Engineer: The target is a Nocardia protein containing the allosteric (dimerisation) domain of 2-isopropylmalate synthase, LeuA. The site is a strand with neighbouring loop and helix residues.

Target sequence: MTFLALDPHAFVSAAPRTLRAESAGMSPAEFYDRYCQDSGPVRLSDWVAVGGRAAAYTATLEFADRLRTVATIGSPVAALTSALYEEGFPVEILQFHQRRTSEGTATFVQCEVNGKRGWGAALADDSAESSARAMISGINRLGS

Starting minibinder, 71 residues: VIDFIFEDEVSIFRTEDGIFLIVQLRKDDEGEPYIELRVIDDETGEEYVVARLTKEQGRQLADALDALIEL

This is the structural model for those sequences.
Amino acid sequence: MTFLALDPHAFVSAAPRTLRAESAGMSPAEFYDRYCQDSGPVRLSDWVAVGGRAAAYTATLEFADRLRTVATIGSPVAALTSALYEEGFPVEILQFHQRRTSEGTATFVQCEVNGKRGWGAALADDSAESSARAMISGINRLGS
Amino acid sequence: VIDFIFEDEVSIFRTEDGIFLIVQLRKDDEGEPYIELRVIDDETGEEYVVARLTKEQGRQLADALDALIEL
Repeated sequence: MTFLALDPHAFVSAAPRTLRAESAGMSPAEFYDRYCQDSGPVRLSDWVAVGGRAAAYTATLEFADRLRTVATIGSPVAALTSALYEEGFPVEILQFHQRRTSEGTATFVQCEVNGKRGWGAALADDSAESSARAMISGINRLGS
Repeated sequence: VIDFIFEDEVSIFRTEDGIFLIVQLRKDDEGEPYIELRVIDDETGEEYVVARLTKEQGRQLADALDALIEL
């Protein structure tokens, strides 16, 4: 997806106060590079909406040479947390913030892994996808 | 692990006491917005609504918190 935002500050402005303070002075591009990392020890390589009577999704997590598919109905948070734990990333979510913006749904997650804390963020039209990508970004930032 | 099943416009944070505080913007049956405060005990998974606030009452709570934080 090409980043063609009409208002690139809408995403950054939706961030909670402590994240805005930490990121003060960053341009939107710098914010994206810092908090929306899609590369690292974990990659979300596929996101597929699964049809049917209830909202469902399938997410593919890429770990080095392994792929792991996660499927759930509704929010992906518990399913992703369990999968990440089993793959050696015992993530805990300390804060979770989700806001609708003119550019999509913004999600900001403060993660803790082995006592280290950091923020991950994402912007996507679908709230579940936004949540998943924010979690993965947080993991990757802590692991880099 | 607590599963966060949310629509947009929500904030959740974990307290030092192991409680998740949930603050969410919702709408009543007539479409009027209100702020719902919920708690989830991380250990038991029990959840209850603490309060439903009008936006004006939400402003009052925010002002009180801001004042106390500055002490």

How do they meet?

Analyst: Every structure and binding effect here is predicted, and none is measured. The binder's first strand pairs with the target's, with backbone hydrogen bonds to target Leu94, Phe96 and Gln98. In the binder's opening loop, Phe4 and Phe6 rest against target Phe96.

Engineer: Does the D3E, I5E candidate bind more tightly than the starting design?

Analyst: No, less tightly, by prediction. In the binder's loop, Asp3 lies against target Ala78, whereas the longer Glu3 only grazes Ala78 and Ser75. Binder Glu5 loses isoleucine's light touch on target Ser75, and binder Ser11 stops packing against target His97. Either swap could be responsible.

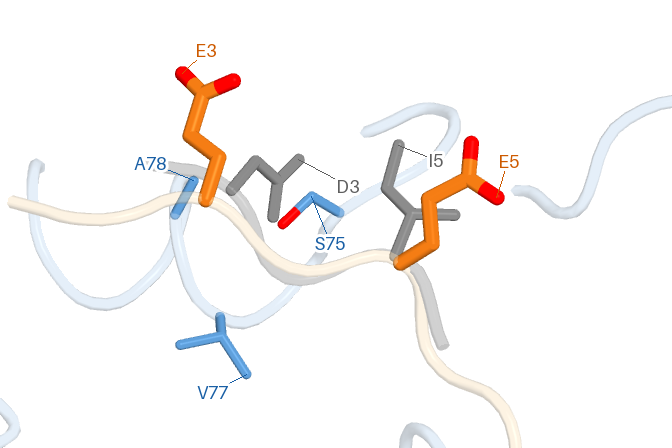
D3E and I5E near target Ser75, Val77 and Ala78, with old side chains gray, new ones orange and target residues blue. Each close-up shows one of several predicted models, with close polar atoms joined by dashes; the discussion ignores those that don't recur across predictions.

Engineer: I need a binder at least as good as the running best. Does E9L with F20V clear that bar?

Analyst: No, it is predicted to fall far short. Binder Glu9, on the first strand, pairs with target Gln98 and lies against Arg99 and Arg100, while binder Phe20, on the second, brushes target Ile93. The candidate cannot be placed reliably. Losing an acid beside two arginines may hurt, but so may shrinking position 20.

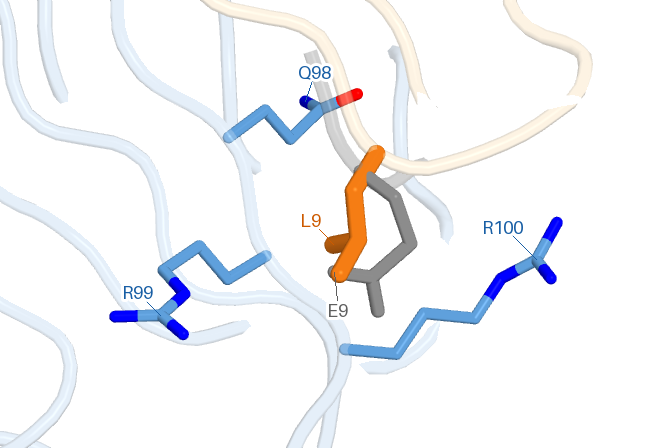
E9L beside target Gln98, Arg99 and Arg100.

Engineer: What is the expected outcome of S11F with F20V?

Analyst: Probably much diminished binding, again with no dependable pose. Binder Ser11 hydrogen-bonds to target His97 and Arg99, which a phenyl ring cannot do in the same way. Since F20V appears in both candidates, neither loss can be pinned on its partner swap.

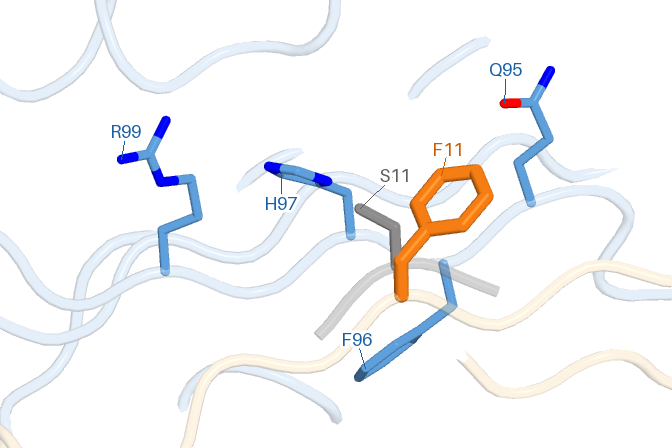
S11F among target Gln95, Phe96, His97 and Arg99.

Engineer: Say whether I5N with V10I raises binding.

Analyst: It doesn't; predicted binding is flat. Binder Ile10 keeps valine's backbone bonds to target Gln98 and Arg99 but loses its packing against Phe96. Binder position 5 trades a faint contact with target Ser75 for one with Phe96. Binder Phe6 gains contacts with target Gly74 and Ser127, perhaps compensating.

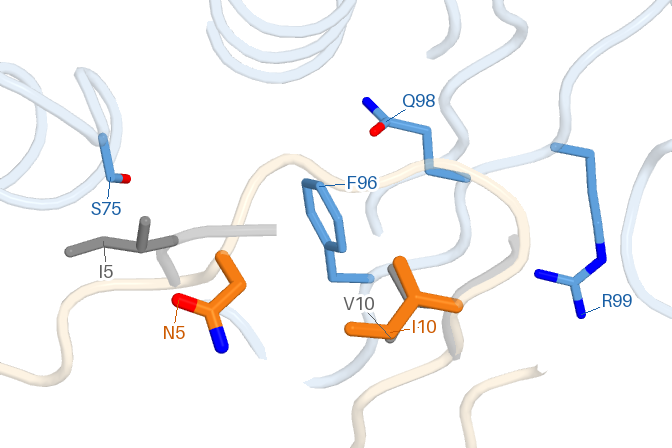
V10I and I5N with target Ser75, Phe96, Gln98 and Arg99.

Engineer: What verdict would you give I12R with D66Q?

Analyst: Unfavourable; computed binding goes down. Binder Arg12 keeps the backbone pairing with target Phe96 but loses isoleucine's packing there, and binder Phe4 comes off target Val77 and Phe96. Position 66, in the binder's helix, skims target Arg17 either way, so a charge beside the hydrophobic patch seems the likelier cause.

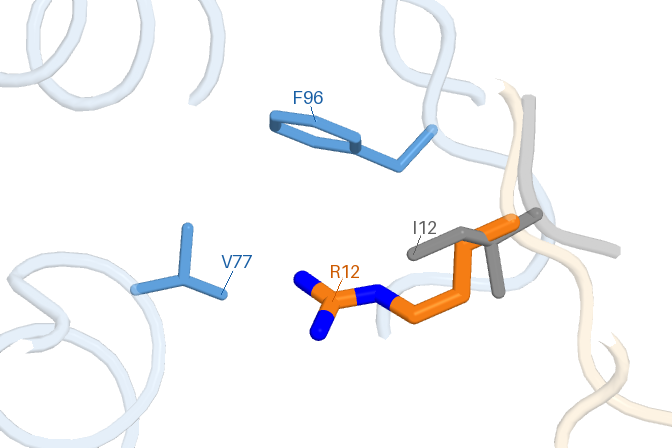
I12R next to target Val77 and Phe96.

Engineer: Would V1N with D8G bind more weakly than the running best, or more strongly?

Analyst: More strongly, the prediction says, and both swaps carry forward. Binder Asn1 gives up valine's packing against target Ala78 and Thr81, and binder Gly8 loses aspartate's contact with target Arg100, only brushing Gln98. Binder Ile5 now settles against target Pro76. These contacts hardly explain the gain; glycine may ease the turn into the strand.

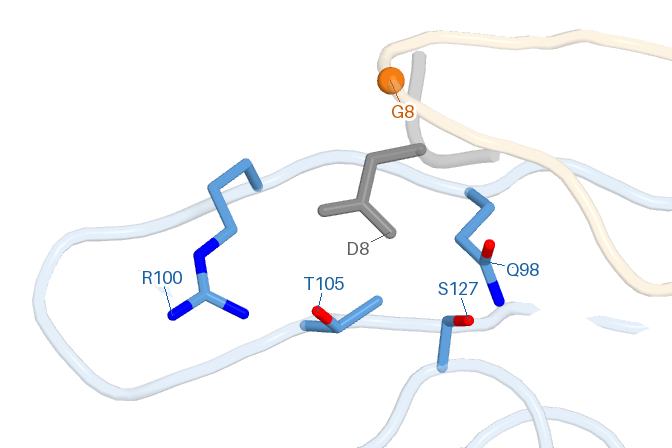
D8G with target Gln98, Arg100, Thr105 and Ser127.

Engineer: Does D3P with I69V bind more tightly than this new running best?

Analyst: No, about as tightly, as modelled. In the running best, binder Asp3 meets target Ser75 and hydrogen-bonds to the Val77 backbone; proline only grazes Ser75 and Ala78. Binder position 69 stays clear of the target. Binder Ile2 gains packing against target Ile93, possibly offsetting losses at binder Ile5 and Phe6.

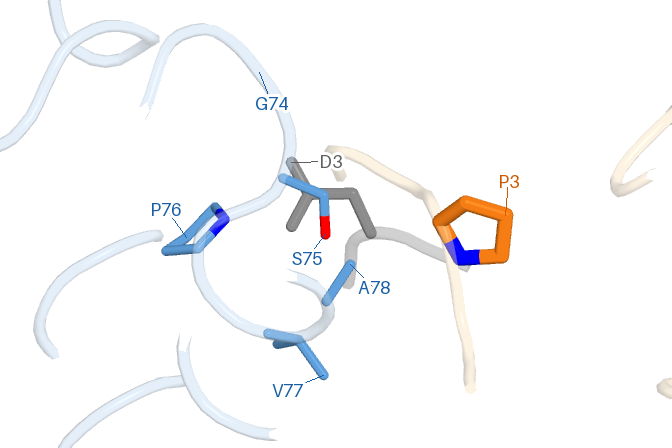
D3P beside target Gly74 through Ala78.

Engineer: Does V10E with E16F at least match the running best?

Analyst: No, its predicted binding falls far short. Binder Glu10 retains valine's contacts, while binder Phe16 loses glutamate's faint touch on target Arg117. However, the binder shifts, and its Phe4, Ile5 and Arg14 lose packing against target Ile93, Pro76 and Leu94, respectively. A charge against target Phe96 may be costly, though neither swap is isolated.

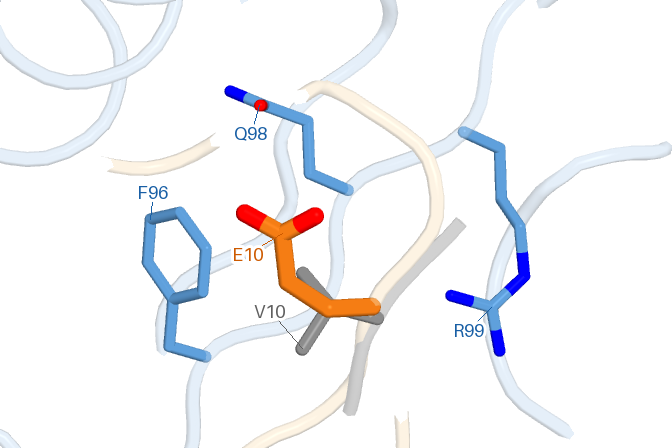
V10E with target Phe96, Gln98 and Arg99.

Engineer: What should I expect from D3E with D42T?

Analyst: Probably diminished binding, going by the prediction. Binder Glu3 loses aspartate's hydrogen bond to the target Val77 backbone, and binder Ile5 and Phe6 slip off target Pro76 and Phe96. Binder position 42 makes no lasting contact either way. Both D3E candidates fare worse, suggesting the extra length suits this loop poorly.

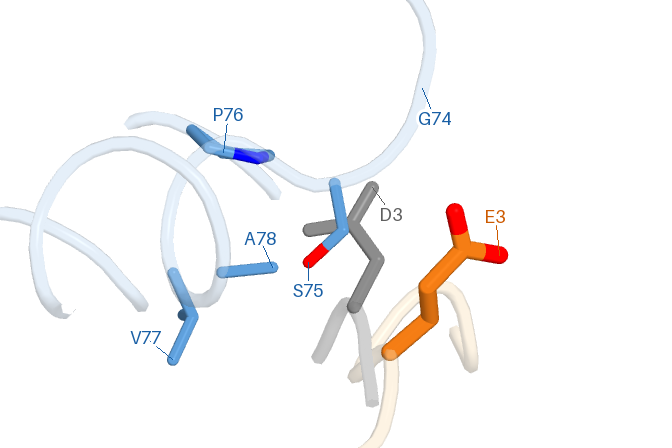
D3E alongside target Gly74 through Ala78.

Engineer: Say whether F13V with F20W raises binding.

Analyst: It does in the prediction, and both swaps join the running best. Binder Val13 gives up phenylalanine's packing against target Gln95 and His97 and just brushes Leu94. The larger binder Trp20 rests against target Ile93, which phenylalanine scarcely reaches, and binder Asp66 gains a salt bridge to target Arg17. Shrinking one side chain may make room for the other, but the credit belongs to the pair.

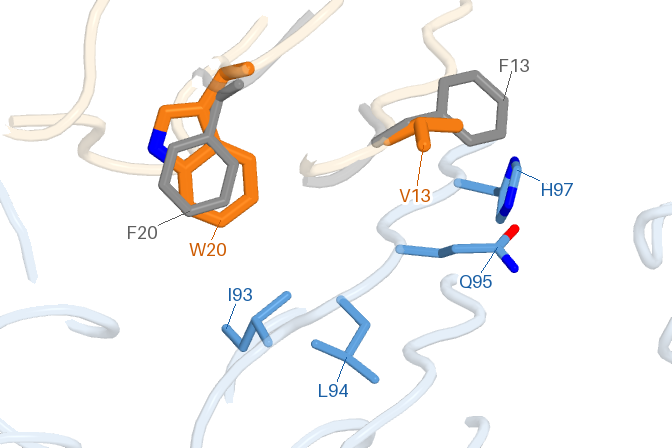
F13V and F20W with target Ile93, Leu94, Gln95 and His97.

Engineer: What is your verdict on D3P with V10I?

Analyst: Unfavourable; modelled binding goes down. Binder Pro3 keeps only a light touch on target Ser75, and binder Ile10 again holds its backbone bonds but loses target Phe96. Binder Phe4 leaves target Val77, Ile93 and Phe96, and new contacts from binder Asn1 and Ile2 apparently cannot make up for that.

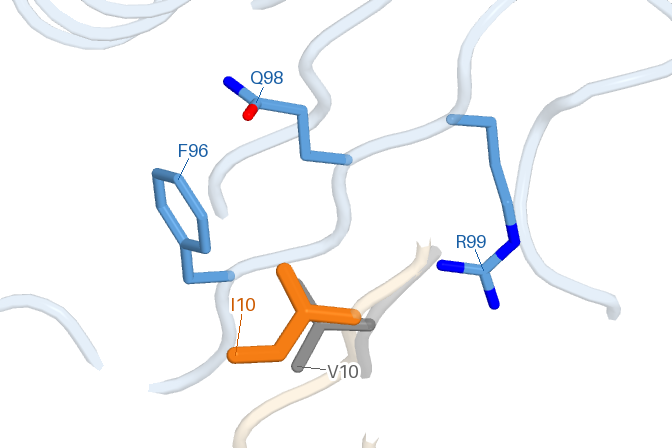
V10I beside target Phe96, Gln98 and Arg99.

Engineer: Would D3P with I5N be weaker or stronger?

Analyst: Weaker is the expectation. Both binder positions touch the target's Ser75 loop only lightly, before and after. Binder Phe4 gains a backbone bond to target Ser75, but binder Phe6 leaves target Phe96, which may matter more.

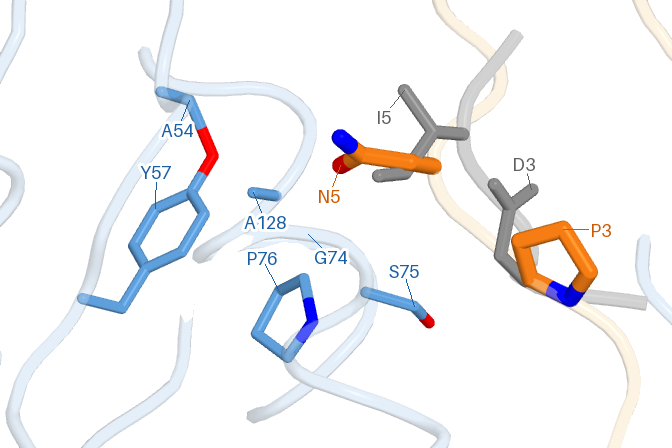
I5N and D3P near target Gly74, Ser75 and Pro76.

Engineer: Does F6P with V10I bind more tightly than the running best?

Analyst: No, less tightly, as computed. Binder Pro6 still meets target Phe96, but binder Ile10 does not, and binder Phe4 leaves its hydrophobic patch. Every V10I candidate loses that position's Phe96 packing, yet one comes out level, so dislodging binder Phe4 looks the better explanation.

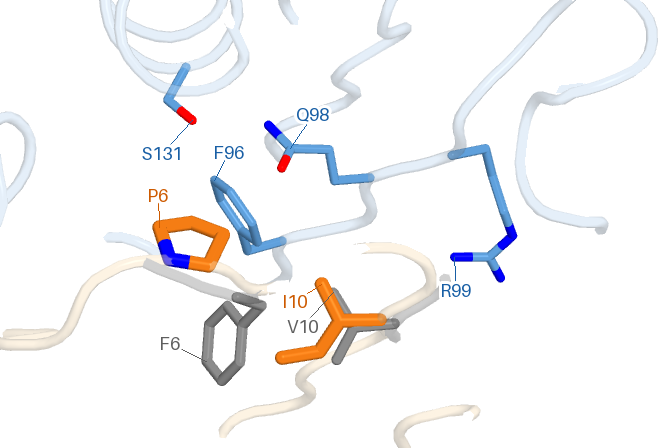
V10I and F6P with target Phe96, Gln98, Arg99 and Ser131.

Engineer: I need to equal the running best. Does I5N with E16D clear that bar?

Analyst: Yes, it is predicted to match it, though it doesn't replace it. Binder Asn5 exchanges isoleucine's glancing contacts for a hydrogen bond to the target Gly74 backbone, while binder position 16 stays off the target. Binder Arg14 gains a salt bridge to target Glu92, so extra polar contacts need not bring a net gain.

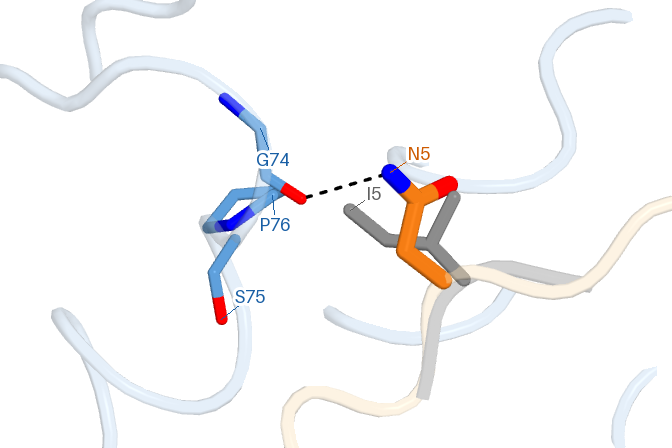
I5N by target Gly74, Ser75 and Pro76.

Engineer: What is the expected outcome of D3N with F4K?

Analyst: Diminished binding is expected. Binder Phe4 nestles among target Val77, Ile93 and Phe96, whereas lysine merely grazes Ser75. Binder position 3 is marginal in both designs. The likely cost is replacing an aromatic ring with a charge at a nonpolar patch.

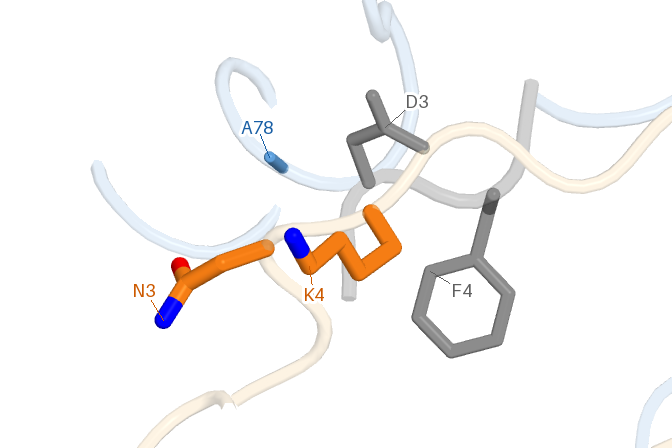
F4K and D3N near target Ala78, with the old binder laid onto the new pose.

Engineer: Say whether S11L with I12M raises binding.

Analyst: It doesn't; it sharply lowers predicted binding and leaves no trustworthy pose. Leucine lacks the hydroxyl that binder Ser11 offers target His97 and Arg99, and methionine replaces binder Ile12 at target Phe96. Both candidates with a bulky hydrophobe at binder position 11 fare very poorly, hinting that it needs something small and polar.

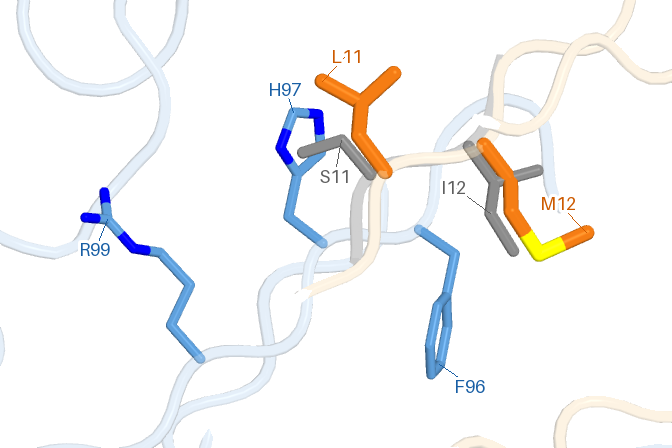
I12M and S11L with target Phe96, His97 and Arg99.

Engineer: What verdict would you give I2L with I5N?

Analyst: Neutral; computed binding is flat. Binder position 2 has no stable contact with either side chain, and of isoleucine's light touches, binder Asn5 keeps only target Gly74. Binder Asp3 gains target Ser75 while binder Phe6 loses target Phe96, so that loss can apparently be tolerated.

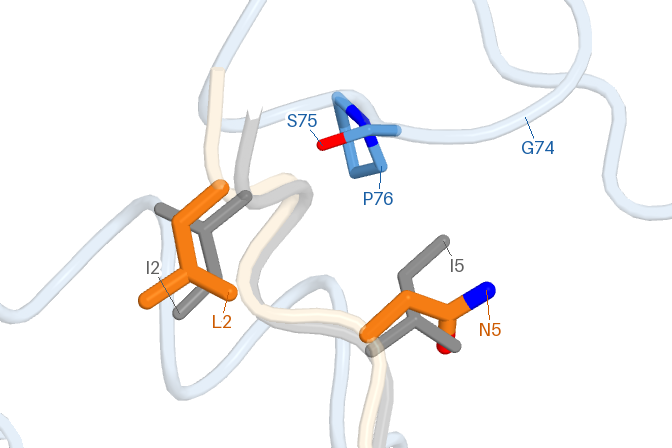
I5N and I2L near target Gly74, Ser75 and Pro76.

Engineer: Would I12M with D66A bind more weakly or more strongly?

Analyst: More weakly, by prediction. Binder Met12 preserves both the backbone pairing and the packing with target Phe96, but binder Ala66 cannot form the salt bridge to target Arg17. That loss seems the likelier cause, despite new contacts from binder Arg14 to target Glu92 and binder Trp20 to target Leu94.

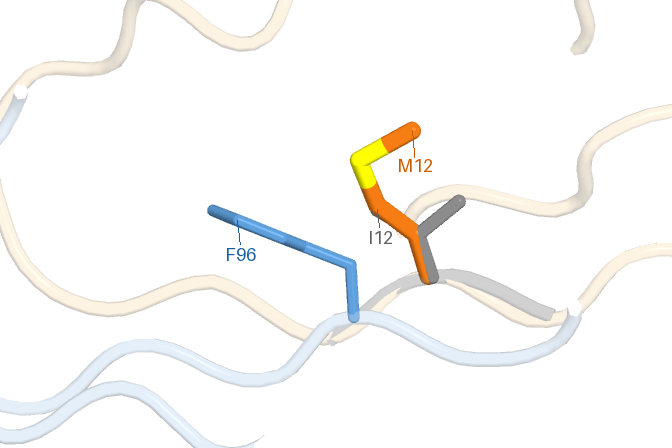
I12M beside target Phe96.

Engineer: Does F4N with F6I bind more tightly than the running best?

Analyst: No, far less tightly, as modelled. Binder Ile6 still lies against target Phe96, but the small, polar Asn4 loses all of phenylalanine's packing against target Val77, Ile93 and Phe96. Binder Ile2 and Asp3 pick up nearby contacts, seemingly a poor substitute for the ring.

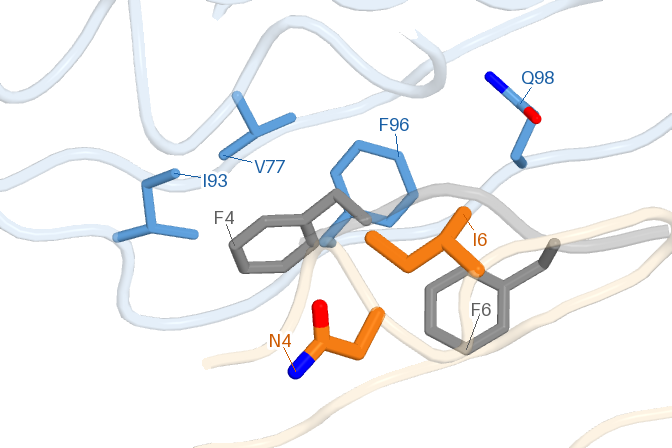
F6I and F4N with target Val77, Ile93, Phe96 and Gln98.

Engineer: Which design is best overall?

Analyst: The one carrying V1N, D8G, F13V and F20W. It is predicted to bind far better than the start, with a confidently modelled interface.

Final sequence: NIDFIFEGEVSIVRTEDGIWLIVQLRKDDEGEPYIELRVIDDETGEEYVVARLTKEQGRQLADALDALIEL

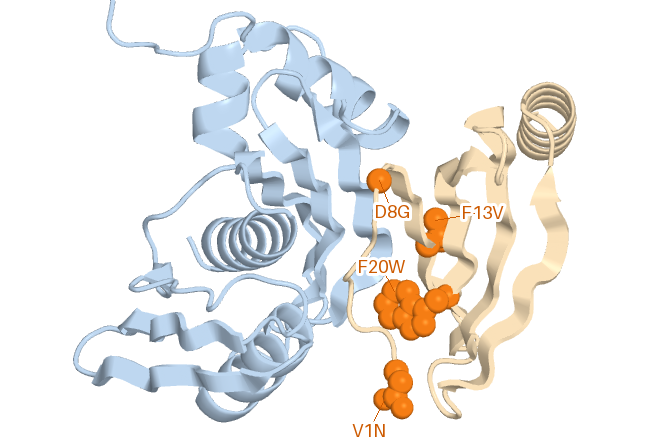
The final complex, with the target pale blue, the binder pale orange and the side chains changed from the start as orange spheres.

Engineer: What does this target want from a binder?

Analyst: The predictions favour a strand whose positions 10, 12 and 14 pair with the backbone of target Gln98, Phe96 and Leu94. Binder Val10 and Ile12 supply nonpolar packing against target Phe96, Glu9 puts an acid near target Arg99 and Arg100, and the small, polar binder Ser11 bonds to target His97 and Arg99.

Around that strand, they favour an aromatic ring at binder position 4 over target Val77, Ile93 and Phe96, supported by a hydrophobe at binder position 6. They also favour binder Trp20 against target Ile93, together with the smaller binder Val13, and an acid at binder position 66 for target Arg17. Binder Asn1 and Gly8 help as a pair, for unclear reasons.

They argue against charged or polar replacements for binder Phe4, charges at 10 or 12, bulky hydrophobes at 11, glutamate at 3 and valine at 20. Because every candidate carries two swaps, each of these single-position preferences remains an inference.